# Side-chain swaps in a minibinder against SsrA-binding protein

The target, SsrA-binding protein from Chloroflexota, has this sequence: MARKNRKKKASANGAATSGTMATNRRVRYDYHLLDDFEAGLVLKGSEIKSIRDAKVDISNAYVRISDGEAWLVNAYIAPYESAGIWTQHEPLRERKLLLHRKEIEFLRGRVEQQGLTIVVQRIYIVRGVAKVAISLARGKRHEDRRETIRRRDQERDMARAMRR

The starting design is an 80-residue minibinder: QRYDEDDYNFTPEDALLYYNQLMDALEDGSFEDMSDSDLNLQYQLAKALYDKAKEEGDEEFKEEVEETMEKIEEVLEKRQ

Predicted structure:
């Protein structure tokens, strides 16, 4: 059914246009950013059109690894007014990220073994194709909390030793 | 390199969505401006769609996707 809808139309294709469509500026202040990755996005046709119009909000977005797949979660993509009922998307649906299998395994290991999270830095267009910049990240409060607990344990050990 | 050995994990439905995204973005259908990474991804997407089209008997789409694969192969070969 949908296979024949790819007839070329000279419409809102900013095909040579590259540009950032949304940025989460808070992640670099809330987290220590570690490794960076670029991922493709599996999008419905109505979603890419809204992204090209910069009608996307990633302020609450993050990445979840599940069953060998990476998912963009809580990314809001506004409905596209011209889309029909059958082509319209749910604005907050989860979207699969296209990453190499080895990248997904690496991310999963770092999240599970080191307590890291995967944050979303920006969504951008490269030659008309949507990409997502994501990063492994360590929360500054979690890091501060760990240091505080460790320091308190050291002080307790020293106090105990002094009583002996 | 990590990319030389990896496949992507996608369903035919995922492949169709991303394939259409790229094809819509190409104003004149030129693959020569794509990175090697994106060309390899698009080739893997096209191959999955070819297999699905063959299974379903969709000869017109199968031929379209086969032509896409051939164009990508030509570009990659010139870069070697």

The site centres on target strands bearing Gly40, Leu41, Leu98 and Val129, bordered by basic residues such as Lys96, Arg101, Lys102, Arg127 and Lys131. The binder lays its first helix across this surface, while its N-terminal loop runs beside target residues 98 to 102. All structures and effects on binding described here are computed predictions, not measurements.

## Round 1: Leu41 to Tyr

The predicted outcome of swapping binder Leu41 to Tyr is a loss in engagement of the target. The leucine, in the second helix, rests against target Leu98. With tyrosine, the complex cannot be placed reliably, so its contacts are uncertain. The larger, polar-tipped ring may fit this spot poorly. The starting design remains the running best.

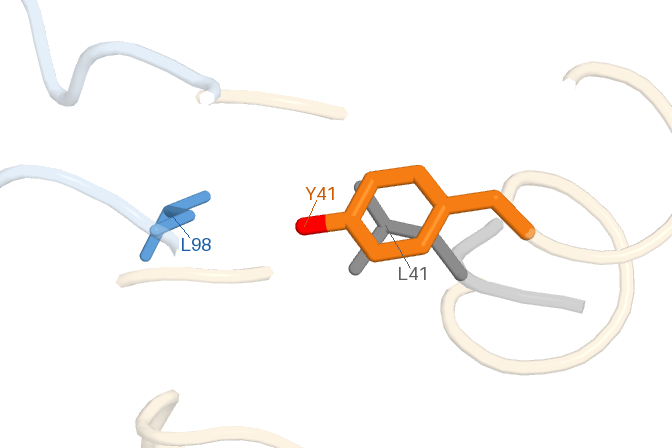
Binder Leu41 to Tyr near target Leu98, with the old side chain gray, the new one orange and target residues blue. In every panel, a dashed line is a polar contact in that particular model; the text follows the consensus of the predictions, so the two can differ.

## Round 2: Gln21 to Tyr

According to the prediction, the Gln21 to Tyr variant binds worse than the running best. From the first helix, the glutamine hydrogen-bonds to the backbone of target Leu41 and Ala130 and touches Ile48 and Val129. The variant yields no trustworthy arrangement. An amide can both donate and accept hydrogen bonds in a small space, which a bulky ring probably cannot reproduce. Gln21 stays.

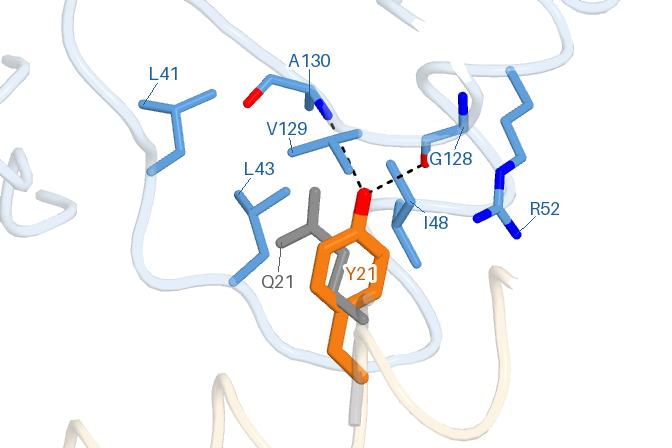
Binder Gln21 to Tyr, with target Leu41, Ile48, Val129 and Ala130.

## Round 3: Gly29 to Asp

In this binder, swapping Gly29 to Asp is predicted to boost binding. Neither residue holds a lasting contact with the target from this loop, and binder Glu5 loses its salt bridge to target Lys102, so the contacts do not explain the gain. Extra negative charge may suit the basic surroundings, or aspartate may restrain the loop. Asp29 enters the running best.

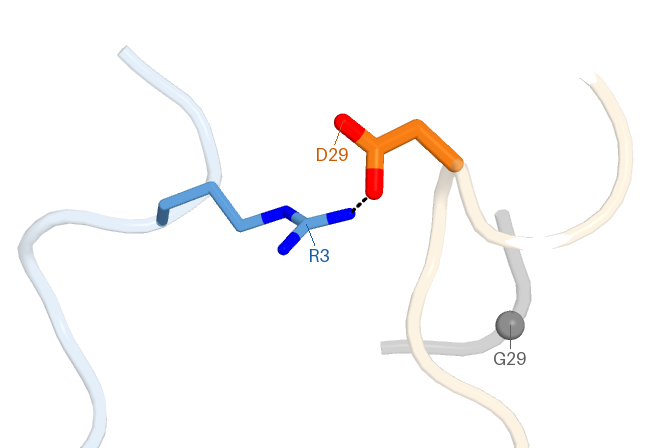
Binder Gly29 to Asp near target Arg3, with the old binder laid onto the new pose.

## Round 4: Leu41 to Met

Swapping binder Leu41 to Met comes out as a loss in predicted engagement. Methionine still meets target Leu98, but binder Tyr8 loses its contact with that residue, and binder Leu17 parts from target Leu43. Taken with the tyrosine result, this suggests that leucine's compact, branched shape supports the surrounding packing better than a longer side chain does. Leu41 is retained.

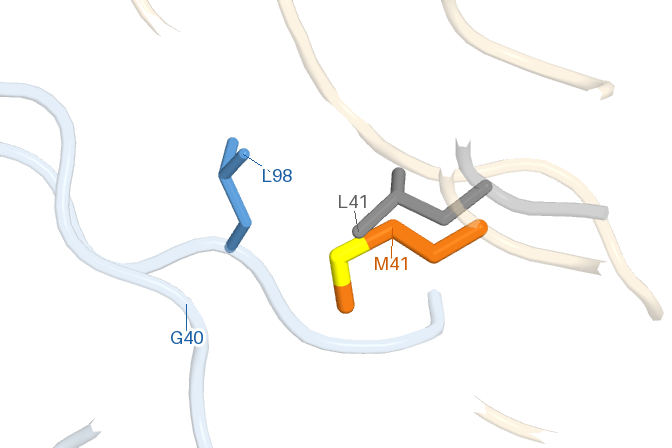
Binder Leu41 to Met, with target Gly40 and Leu98.

## Round 5: Glu27 to Phe

The Glu27 to Phe variant is predicted to bind less well than the running best. This binder loop residue only grazes target Lys8, Ser11 and Ala16, and phenylalanine merely brushes Lys8. The swap plausibly gives up a useful charge near a lysine without finding a pocket for the ring, and it is set aside.

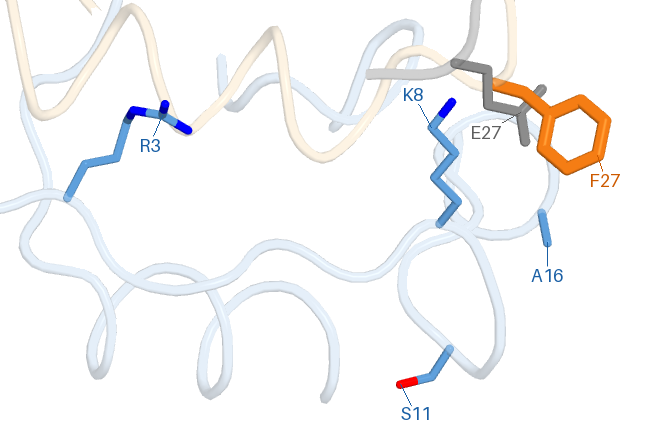
Binder Glu27 to Phe, with target Arg3, Lys8, Ser11 and Ala16.

## Round 6: Asp4 to Ala

Changing binder Asp4 to Ala reduces modelled binding. Neither side chain engages the target consistently from this position in the N-terminal loop, so no lost contact accounts for the result. Weaker long-range attraction to the basic site is one possibility. The running best keeps Asp4.

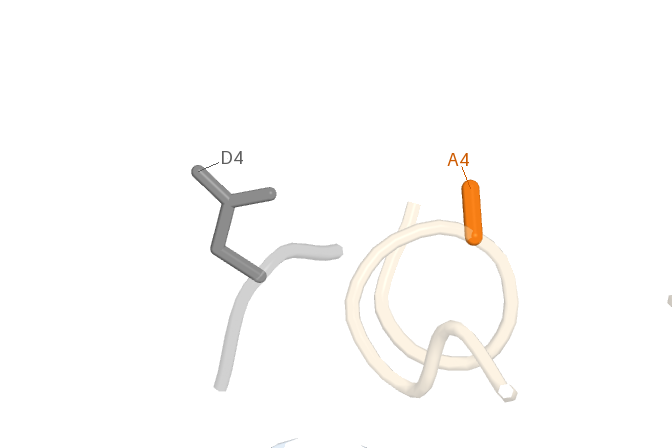
Binder Asp4 to Ala, with the old binder laid onto the new pose and no target residue close enough to draw.

## Round 7: Asn9 to Ser

The predicted outcome of swapping binder Asn9 to Ser is an improvement. In the running best, this loop asparagine hydrogen-bonds to the backbone of target Gly68, and its own backbone bonds to target Lys96. Serine gives up these bonds and lies against target Arg101. A smaller side chain may let the loop settle more comfortably there. Ser9 is carried forward.

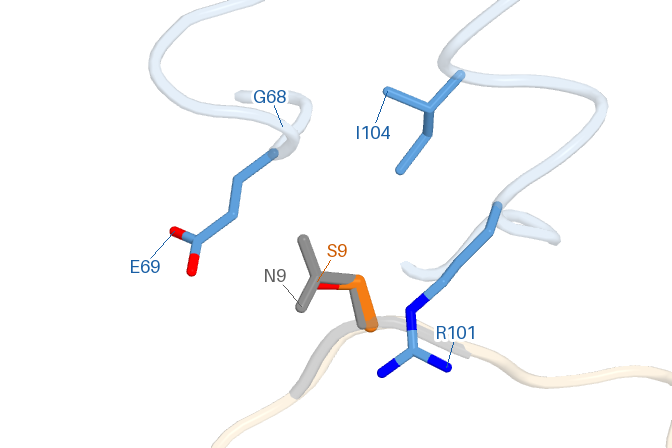
Binder Asn9 to Ser, with target Gly68, Glu69, Arg101 and Ile104.

## Round 8: Asp28 to Gln

According to the prediction, the Asp28 to Gln variant binds far worse than the running best. Neither residue has a persistent partner from this binder loop, and binder Tyr18 even gains a hydrogen bond to target Lys131, so the contacts leave the drop unexplained. Removing an acid near the target's basic N-terminal segment may be responsible. Asp28 stays.

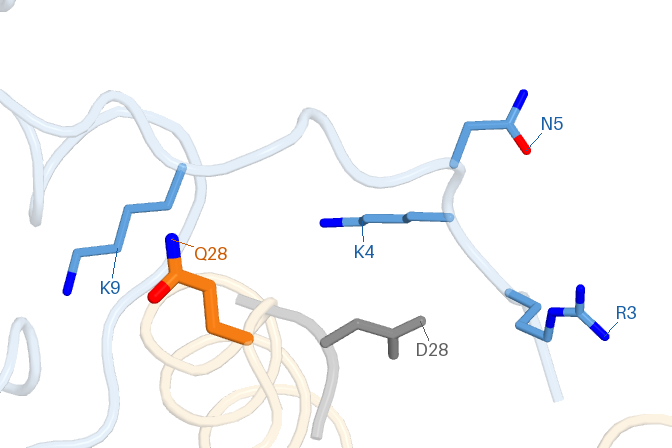
Binder Asp28 to Gln, with target Arg3, Lys4, Asn5 and Lys9.

## Round 9: Glu64 to Tyr

In this binder, swapping Glu64 to Tyr sharply reduces predicted binding. The glutamate, in the third helix, forms a salt bridge with target Arg3, whereas tyrosine finds no stable partner. The binder also shifts: its Tyr8 gains a backbone hydrogen bond to target Arg101, its Asp7 stops leaning on that arginine, and its Asp38 is no longer close to target Glu38. The lost charge pair may have helped to orient the binder. Glu64 is kept.

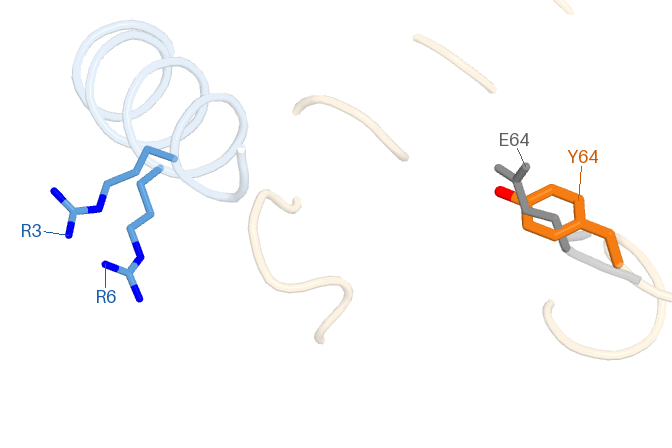
Binder Glu64 to Tyr, with target Arg3 and Arg6.

## Round 10: Ala25 to Lys

The computed outcome of swapping binder Ala25 to Lys is a large loss of engagement. The alanine, in the first helix, sits against target Gly128. Lysine keeps that contact but extends to target Arg52, bringing like charges together. Repulsion, perhaps with crowding, is the likely cost, and Ala25 remains.

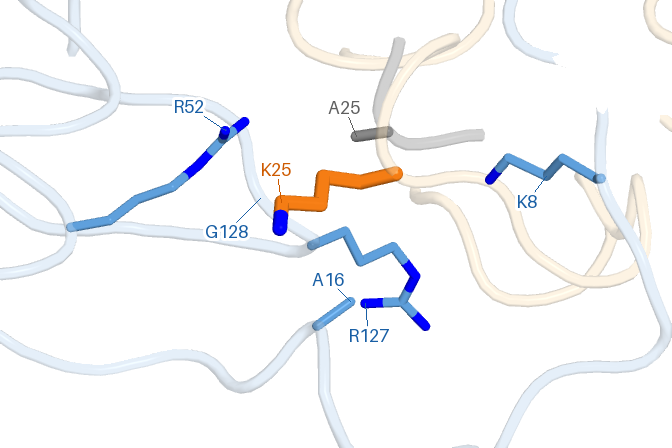
Binder Ala25 to Lys, with target Arg52, Arg127 and Gly128.

## Round 11: Ser9 to Val

The Ser9 to Val variant is predicted to bind far better than the running best. Serine touches target Arg101; valine keeps this contact, reaches target Ile104 and forms a backbone-to-backbone hydrogen bond with target Leu99. Valine favors an extended backbone and offers a compact nonpolar surface, so it probably helps the loop both to pair with the target and to pack against it. Val9 joins Asp29 in the running best.

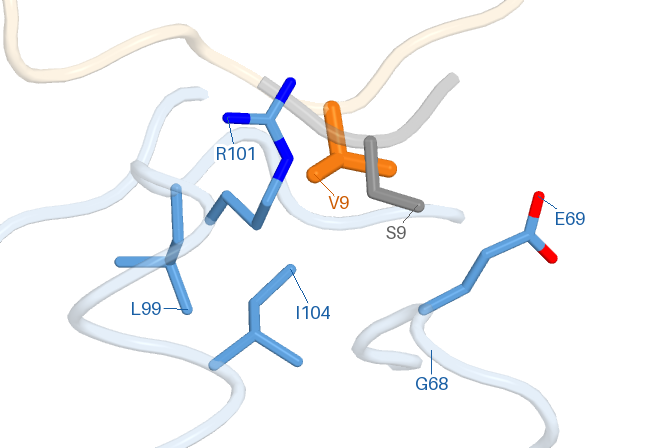
Binder Ser9 to Val, with target Leu99, Arg101 and Ile104.

## Round 12: Asp6 to Asn

Swapping binder Asp6 to Asn leaves predicted binding essentially unaltered. Both loop residues hydrogen-bond through their backbone to target His100. Asparagine trades packing against that histidine for a hydrogen bond to target Lys102, and binder Leu16 picks up a contact with target Met1. These changes seem to balance, and the running best keeps Asp6.

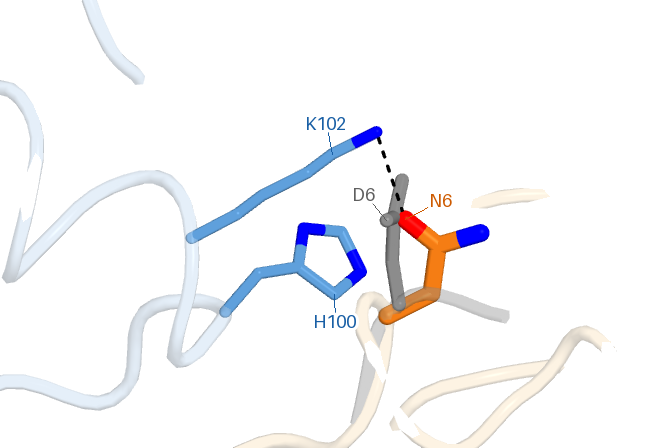
Binder Asp6 to Asn, with target His100 and Lys102.

## Round 13: Leu17 to Lys

For predicted engagement, swapping binder Leu17 to Lys makes no real difference. Both residues reach target Val42 from the first helix, although lysine also brings its charge near target Arg93. Its hydrocarbon stem presumably stands in for leucine, with the charged tip freer to avoid repulsion than at position 25. The swap is not adopted.

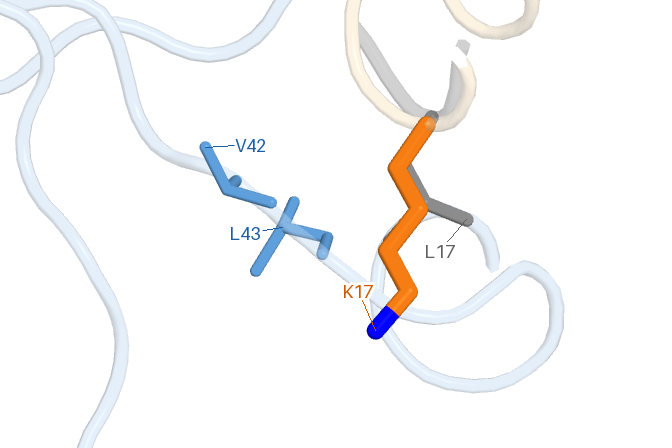
Binder Leu17 to Lys, with target Val42 and Leu43.

## Round 14: Glu56 to Leu

According to the prediction, the Glu56 to Leu variant binds much as the running best does. Neither residue maintains contact with the target from this position in the binder's second helix. Evidently not every acid contributes, and location seems to matter as well as net charge. Glu56 is left in place.

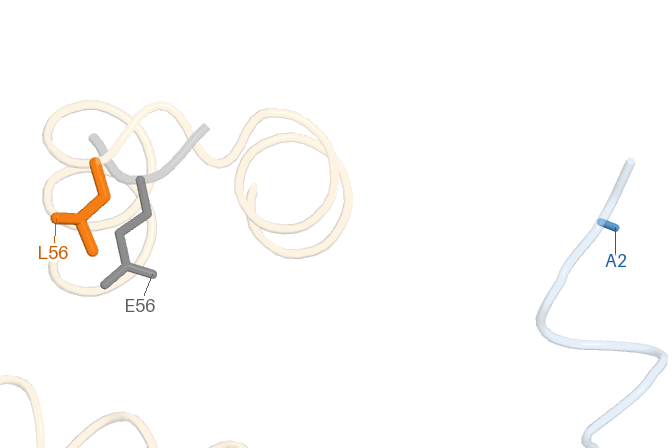
Binder Glu56 to Leu, near target Ala2.

## Round 15: Glu5 to Arg

In this binder, swapping Glu5 to Arg does not appreciably alter modelled binding. The loop glutamate again pairs with target Lys102 in the running best, while arginine has no regular partner. This salt bridge appears dispensable, consistent with its disappearance in round 3, perhaps because water competes well for exposed charges. The running best is unchanged.

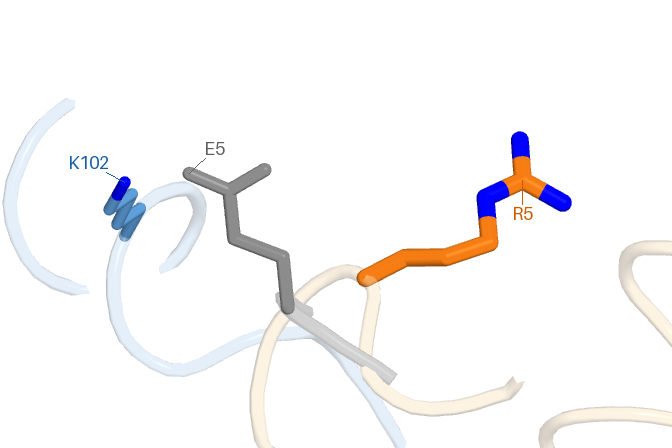
Binder Glu5 to Arg, with target Lys102.

## Round 16: Tyr8 to Val

The predicted outcome of swapping binder Tyr8 to Val is a loss. The loop tyrosine lies across target Leu98, Leu99 and His100 and hydrogen-bonds to the histidine. Valine still touches Leu98 and His100 but forfeits Leu99 and the hydrogen bond. A new salt bridge between binder Glu60 and target Arg3 apparently cannot make up for the ring's reach. Tyr8 stays.

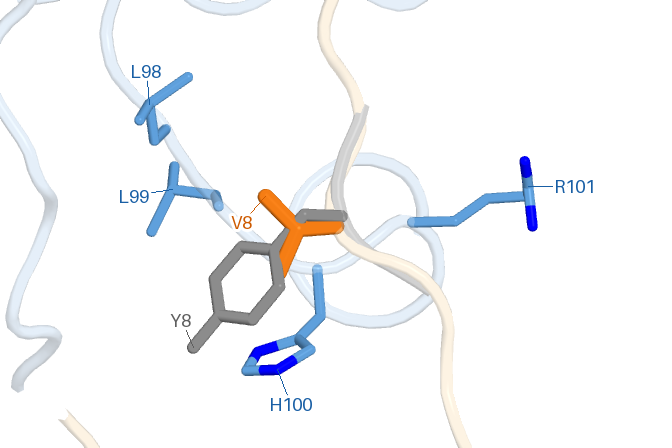
Binder Tyr8 to Val, with target Leu98, Leu99, His100 and Arg101.

## Round 17: Phe61 to Leu

The Phe61 to Leu variant is predicted to bind about as well as the running best. The phenylalanine, in the binder's third helix, has no sustained target contact, and leucine only skims target Arg3. Binder Glu64 regains a salt bridge with that arginine, without evident benefit. Either hydrophobic residue seems acceptable, and Phe61 is retained.

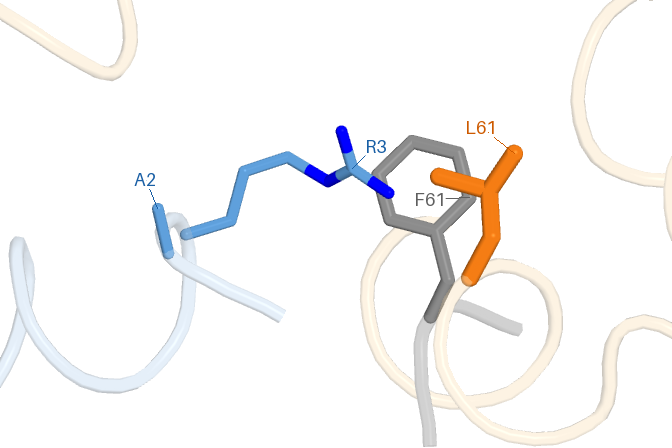
Binder Phe61 to Leu, with target Ala2 and Arg3.

## The overall best design

The best design differs from the start by Gly29 to Asp and by Asn9 to Val, reached through serine. It is predicted to bind far better than the start, with a confidently modelled interface.

Its sequence is: QRYDEDDYVFTPEDALLYYNQLMDALEDDSFEDMSDSDLNLQYQLAKALYDKAKEEGDEEFKEEVEETMEKIEEVLEKRQ

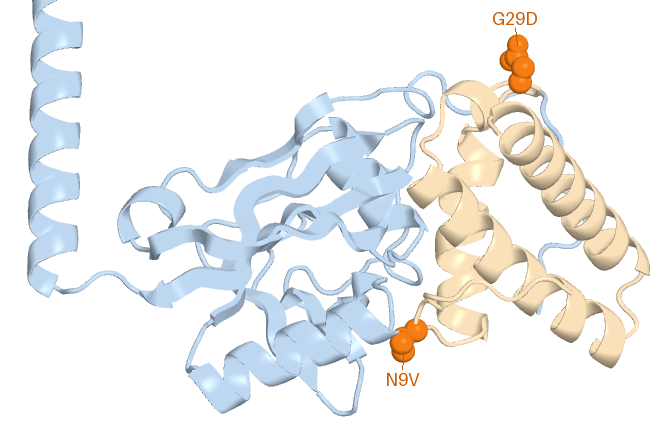
The final complex, with the target pale blue, the binder pale orange and side chains that differ from the start as orange spheres.

## What the target wants from a binder

The predictions favor an N-terminal binder loop that pairs with the target backbone, Asp7 with Arg101 and Val9 with Leu99. Position 9 does best with a compact, branched nonpolar residue against target Arg101 and Ile104, while position 8 prefers tyrosine's larger ring across Leu98 to His100.

In the helices, they favor Gln21 for hydrogen bonds to the target backbone, a small residue at 25 against target Gly128, and leucine at 41 against target Leu98. Binder Asp14, Tyr18 and Leu22 also contact the target, though no swap tests them.

Around this core, acids are favored at binder positions 4, 27, 28, 29 and 64, often without a fixed partner. In the final model, binder Asp24 pairs with target Arg3, and Asp28 with Lys8. Positions 5, 6, 17, 56 and 61 tolerate the swaps tried. The predictions argue against tyrosine at 21, longer side chains at 41, a positive charge at 25 facing target Arg52, and removal of the favored acids.